Antibody Fv variants against an HMA domain-containing protein from Eubacteriales

Target, the HMA domain-containing protein: MSQIILKVEGMTCNHCKMRVEKALQGVSGVESVKVDLAAKEAVITGDVERDNLVKAIQNAGYSIVE

Starting Fv: VH: QVQLVQSGAEVKKPGASVKVSCKASGYTSEVYFMNWMRQAPGQGLEWMGEIMLNNGLSTYADKFQGRVTFTLDTSISTAYMELSRLRSDDTAVYYCAREEVPSGYIAYWGQGTLVTVSS VL: DVVMTQSPLSLPVTLGQPASISCRSSQSLVDTNGKASLHWYLQKPGQSPQLLIYLVSKRASGVPDRFSGSGSGTDFTLKISRVEAEDVGVYYCMQSHLINFTFGQGTKLEIK

The site lay mainly on the target's helices, along the stretch from N14 to A23 and at N59 and A60, and extended onto the loop residues G61 and Y62. Binder residues carry the prefix H: for the heavy chain or L: for the light chain and are numbered sequentially along each chain. Residues without a prefix belong to the target, so H15 is a target histidine.

In the starting design, H:E50 and H:E99 formed salt bridges with R19, and H:F33 lay against the same arginine. Other CDR-H2 residues covered K22, A23, N59 and A60, while CDR-L3 met N14, H15 and M18. All structures and outcomes described here were computed, and none was measured. Each round changed the parent, meaning the best design up to that point.

Round 1 made H:E50R in CDR-H2, and predicted binding was weaker. The glutamate had paired with R19, whereas the arginine variant could not be placed on the target with confidence. Its contacts are therefore unknown, but exchanging an attractive charge for a repulsive one beside R19 is a likely cause.

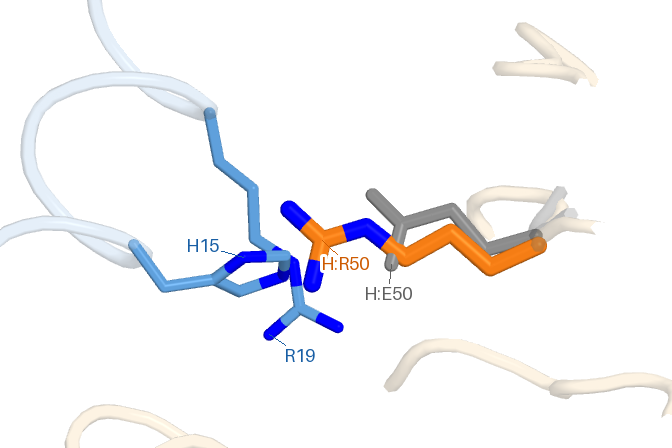
H:E50R overlaid on the parent's pose, with the old side chain in gray, the new one in orange and target residues H15 and R19 in blue. These views use one predicted model apiece and draw its polar contacts as dashes; some don't hold up in repeat predictions, and the text doesn't count them.

Round 2 tried H:E50K, which also reduced predicted binding. Again no reliable arrangement of the complex emerged. Lysine is slimmer than arginine but has the same charge, which suggested that the trouble lay in a positive group replacing the acidic partner of R19. The starting design remained the parent.

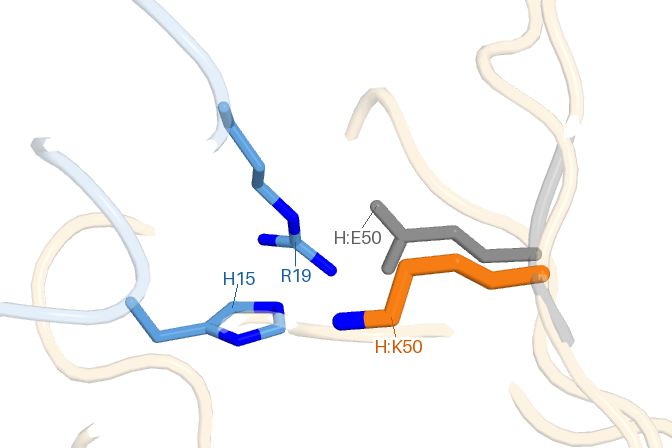
H:E50K overlaid on the parent's pose, near target residues H15 and R19.

Round 3 introduced H:N54Y, also in CDR-H2, and predicted binding was much stronger. The asparagine had rested against N59 and hydrogen bonded to its backbone. The tyrosine still lay against N59 and made a hydrogen bond of its own to that residue. Contacts also shifted far from the mutation: L:D31 moved from target L37 to T12, L:T32 gained hydrogen bonding to the T12 backbone, and H:P102 left Y62. The gain may have come from the broader aromatic surface at N59, from the new seating of CDR-L1 on the T12 loop, or from both. This variant became the parent.

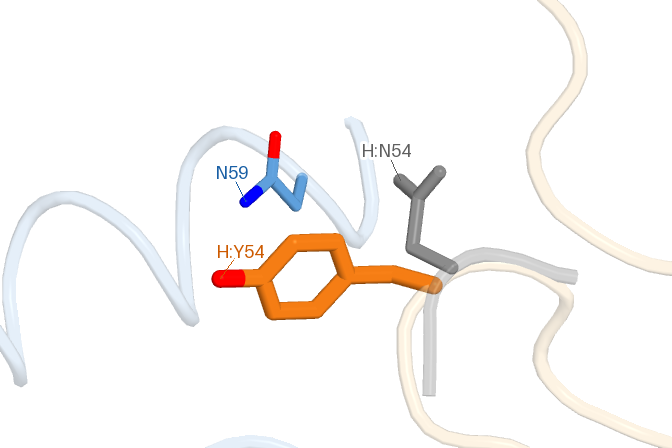
H:N54Y beside target N59, with the previous binder overlaid on the new pose.

In round 4, L:L98D in CDR-L3 improved predicted binding. The leucine had touched N14 and used its backbone to hydrogen bond to H15. The aspartate kept the backbone bond and gave up the contact with N14, so the contacts alone did not explain the gain. A small polar side chain may simply have suited these polar surroundings better than a hydrophobic one. The mutation was carried forward with H:N54Y.

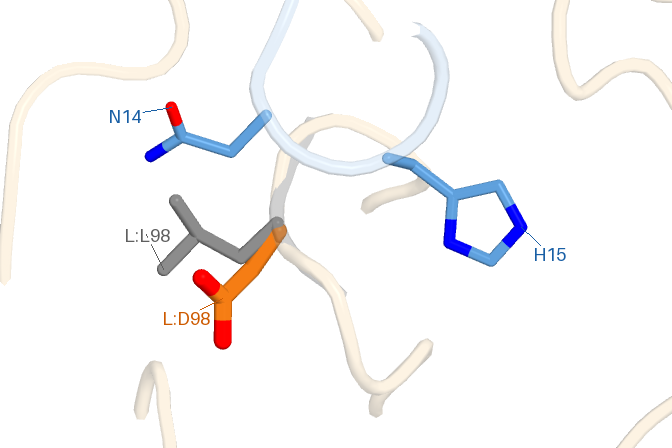
L:L98D with target residues N14 and H15.

Round 5 tested H:E50W, and predicted binding was reduced. In the current parent, the glutamate hydrogen bonded to H15 as well as forming its salt bridge with R19. Tryptophan retained a hydrogen bond to H15 and spread across H15, M18, R19 and K22, but it could not supply the charge. The added packing apparently did not make up for the lost salt bridge, and the glutamate stayed.

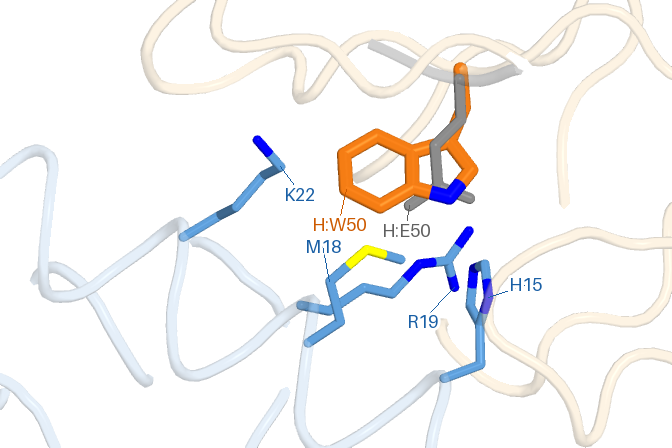
H:E50W among target residues H15, M18, R19 and K22.

With L:I99Y in round 6, predicted binding was essentially unchanged. Both side chains at this CDR-L3 position lay against N14 and M18, and the backbone hydrogen bond to H15 persisted. There seemed to be room for a ring, but it found no new partner, and the parent kept its isoleucine.

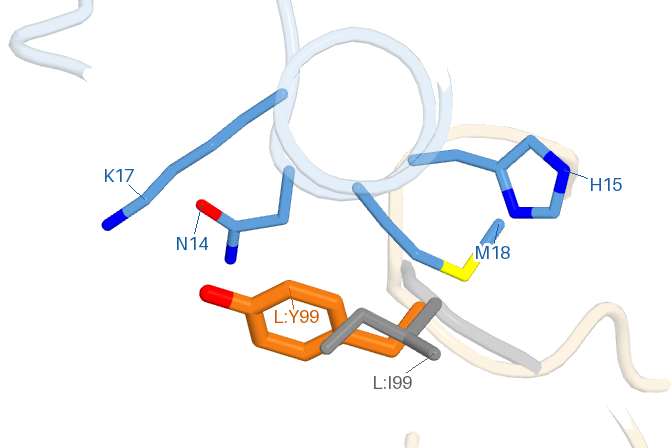
L:I99Y with target residues N14, H15, K17 and M18.

Round 7 made H:E50S, and predicted binding was much weaker. Serine hydrogen bonded to R19, but both the salt bridge and the hydrogen bond to H15 were gone. A short neutral side chain offered neither the charge of glutamate nor the broad surface of tryptophan, which may explain why this loss was so large. The mutation was dropped.

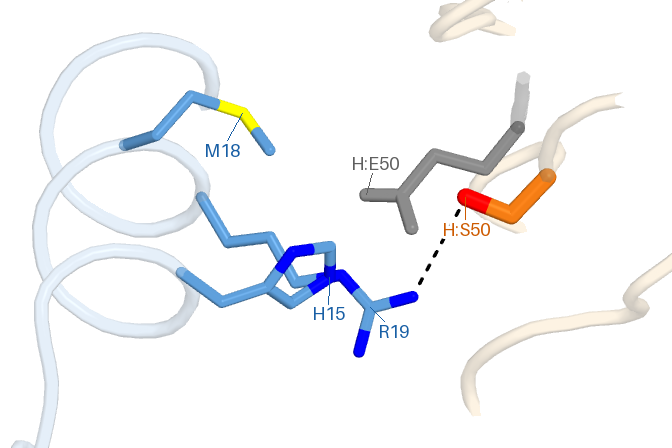
H:E50S near target residues H15, M18 and R19.

Round 8 placed H:S58Y in CDR-H2 and gave weaker predicted binding. The serine had hydrogen bonded to K22 through its backbone, and the tyrosine did the same without adding any contact. The contacts did not account for the loss, although a bulky ring might have been less compatible with the local shape of the antibody. Serine was retained.

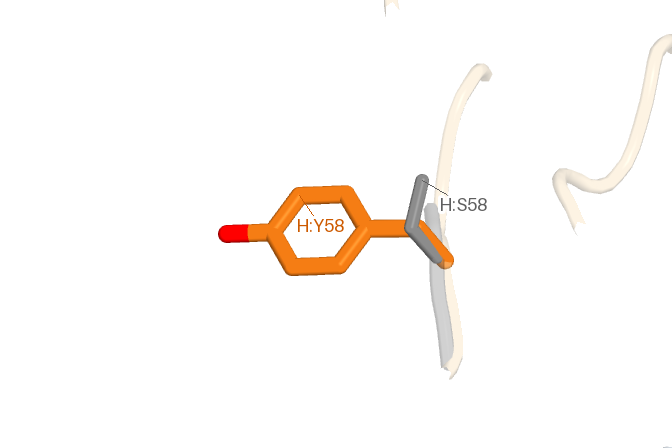
H:S58Y, with no target residue close enough to be drawn.

In round 9, L:F101V in CDR-L3 left predicted binding about the same. The phenylalanine had lain against H15, while the smaller valine only grazed it. This suggested that the ring contributed little, perhaps because H15 was also held by H:E50 and the CDR-L3 backbone. The parent did not change.

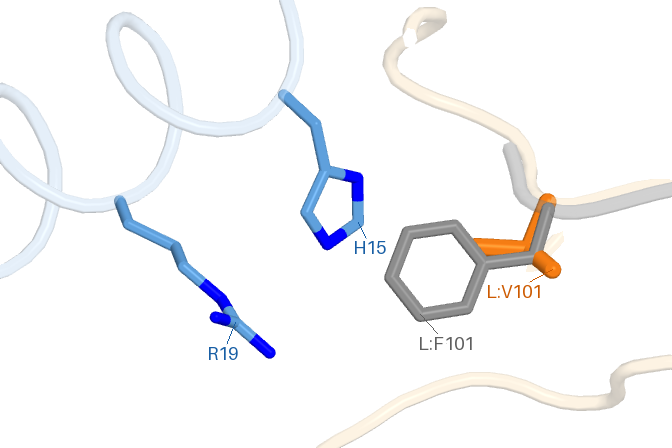
L:F101V with target residues H15 and R19.

Round 10 tried H:E50D, and predicted binding was reduced. Aspartate preserved the salt bridge with R19 but lost the hydrogen bond to H15. It is one methylene shorter than glutamate, so reach appeared to matter along with charge. Of the residues tried at this position, only glutamate was seen to combine the R19 salt bridge with the bond to H15, and it remained in place.

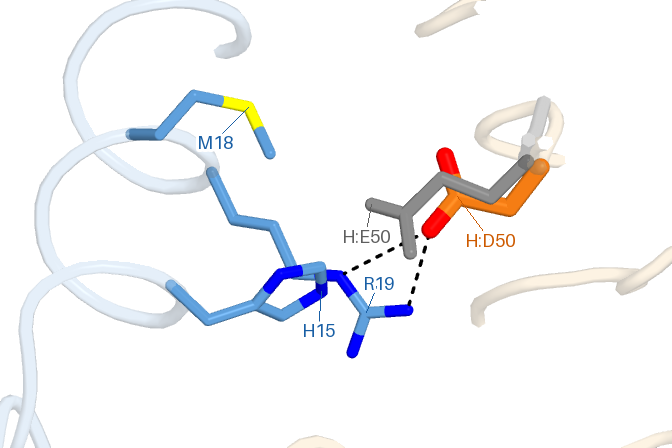
H:E50D near target residues H15, M18 and R19.

Round 11 introduced L:S37L in CDR-L1, and predicted binding was stronger. The serine had made no consistent contact with the target, whereas the leucine reached C13, in the loop just before the N14 helix. Nearby, L:H97 gained packing against N14. Cysteine is a fairly nonpolar partner, so the leucine plausibly filled a gap that serine had left open and helped the light chain settle against this loop. The mutation joined H:N54Y and L:L98D in the parent.

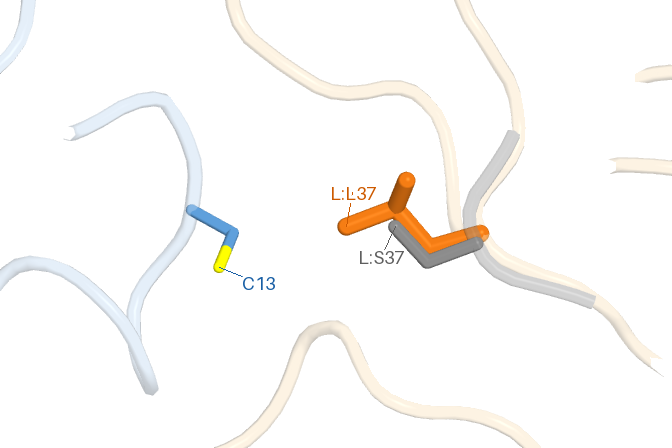
L:S37L beside target C13.

After H:T59D in round 12, predicted binding was about unchanged. Like the threonine, the aspartate in CDR-H2 touched M18, and it added a salt bridge with K22. H:E50 also gained packing against H15, but the backbone hydrogen bond from H:S58 to K22 was lost. The gains and the loss may have cancelled, with the lysine trading one partner for another. The mutation was not kept.

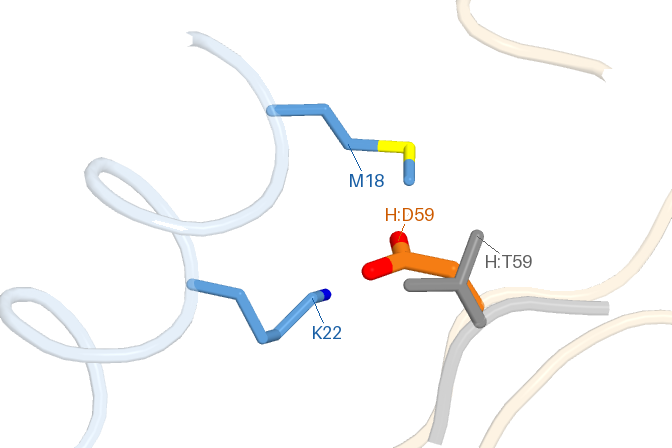
H:T59D with target residues M18 and K22.

Round 13 made H:Y32F in CDR-H1, with no appreciable change in predicted binding. Phenylalanine covered N59, A60 and G61 just as tyrosine had. The ring therefore seemed to do the work at the end of this target helix, and the hydroxyl appeared dispensable. The parent kept the tyrosine.

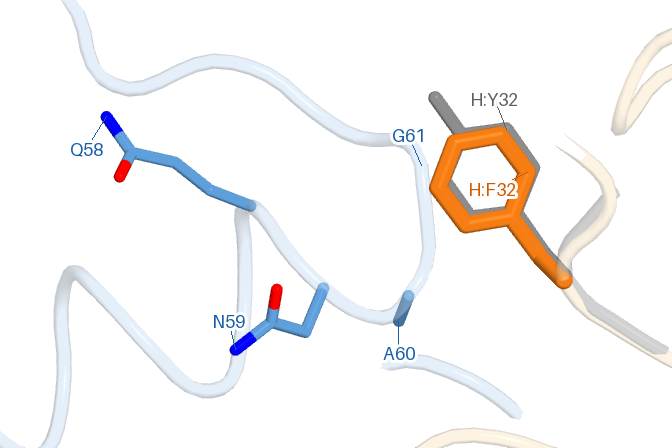
H:Y32F with target residues Q58, N59, A60 and G61.

Round 14 tested L:F101Y, and predicted binding stayed level with the parent. The ring remained against H15, and the tyrosine added hydrogen bonds to H15 and R19. Polar groups must give up water to form such bonds, which may have offset their value. Taken with the valine result, this suggested a tolerant position, where neither trimming nor adding contacts mattered much. Phenylalanine stayed.

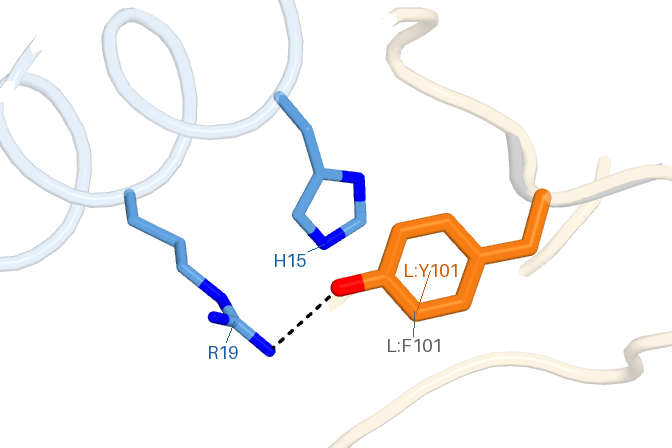
L:F101Y with target residues H15 and R19.

In round 15, H:Y54F left predicted binding essentially unchanged. In this parent the tyrosine lay against N59 without the hydrogen bond seen in round 3, and phenylalanine made the same contact. The large earlier gain over asparagine was thus more likely due to the aromatic ring than to its hydroxyl. Tyrosine was retained.

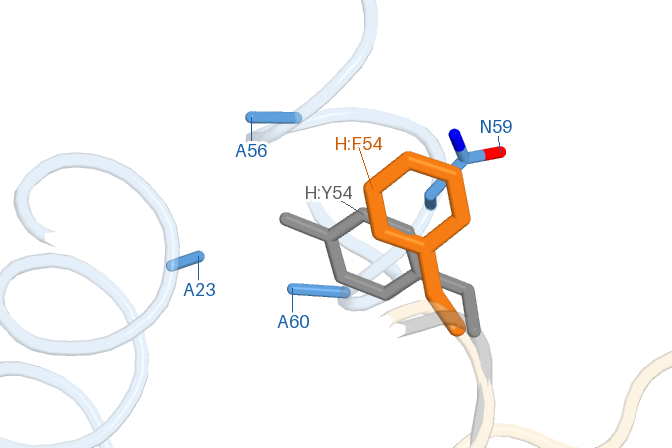
H:Y54F among target residues A23, A56, N59 and A60.

Round 16 made H:P102G in CDR-H3, and predicted binding was about the same. The proline had touched G61, while the glycine had no persistent contact with the target. Neither that contact nor the stiffness of proline appeared to be important here, possibly because H:Y32 also covered G61. The mutation was not carried forward.

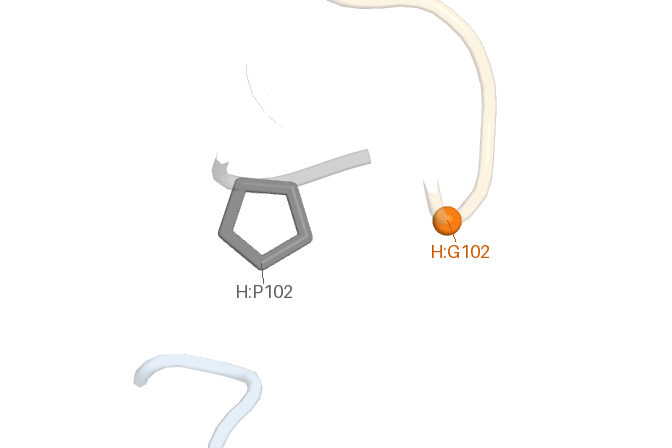
H:P102G, with the previous binder overlaid on the new pose and no target residue close enough to be drawn.

Round 17 tried H:N55M in CDR-H2, which made no clear difference to predicted binding. The asparagine had only brushed A23, whereas the methionine extended over A23, G26 and V27. At the same time, H:M52 lost its contact with K22 and gained one with N59. The cost of ordering a flexible side chain, or the rearrangement of its neighbor, may have absorbed any benefit from the wider coverage. The parent stood.

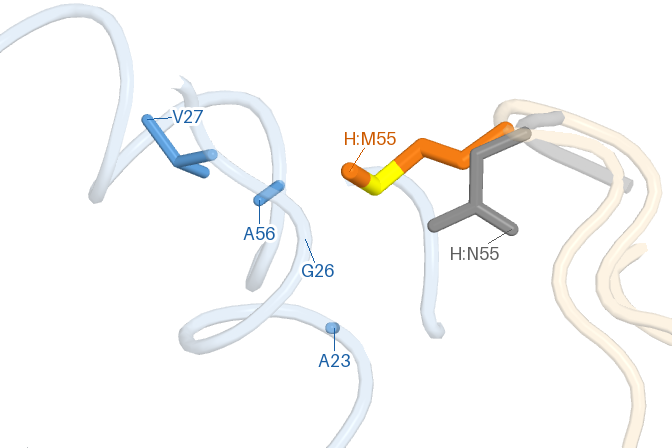
H:N55M with target residues A23, G26, V27 and A56.

The best design overall carried H:N54Y, L:L98D and L:S37L, and its predicted binding was much stronger than that of the starting Fv. Its interface was modelled with confidence.

Final Fv: VH: QVQLVQSGAEVKKPGASVKVSCKASGYTSEVYFMNWMRQAPGQGLEWMGEIMLYNGLSTYADKFQGRVTFTLDTSISTAYMELSRLRSDDTAVYYCAREEVPSGYIAYWGQGTLVTVSS VL: DVVMTQSPLSLPVTLGQPASISCRSSQSLVDTNGKALLHWYLQKPGQSPQLLIYLVSKRASGVPDRFSGSGSGTDFTLKISRVEAEDVGVYYCMQSHDINFTFGQGTKLEIK

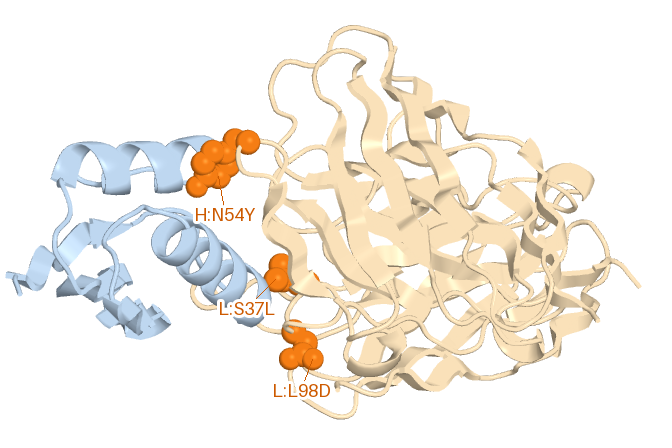
The whole final complex, with the target in pale blue, the binder in pale orange and the side chains that differ from the start as orange spheres.

For this target, the predictions favored a binder built around R19 and H15. Glutamate at H:50 had both the charge to pair with the arginine and the length to reach the histidine, and every replacement tried there reduced predicted binding. H:E99 and H:F33 also engaged R19, while the backbone of L:H97, L:D98 and L:I99 hydrogen bonded to H15, although the worth of those contacts was not tested separately.

Around that center, the predictions favored an aromatic ring at H:54 against N59, with tyrosine and phenylalanine serving about equally, as they did at H:32. On the light chain they preferred leucine to serine at L:37, against C13, and aspartate to leucine at L:98, for reasons the contacts left open. The substitutions tried at H:55, H:59, H:102, L:99 and L:101 made little difference, even when they added packing, hydrogen bonds or a salt bridge. The changes to avoid, by these predictions, were tyrosine at H:58 and any of the positive, neutral or shorter acidic replacements tried at H:50, serine most of all.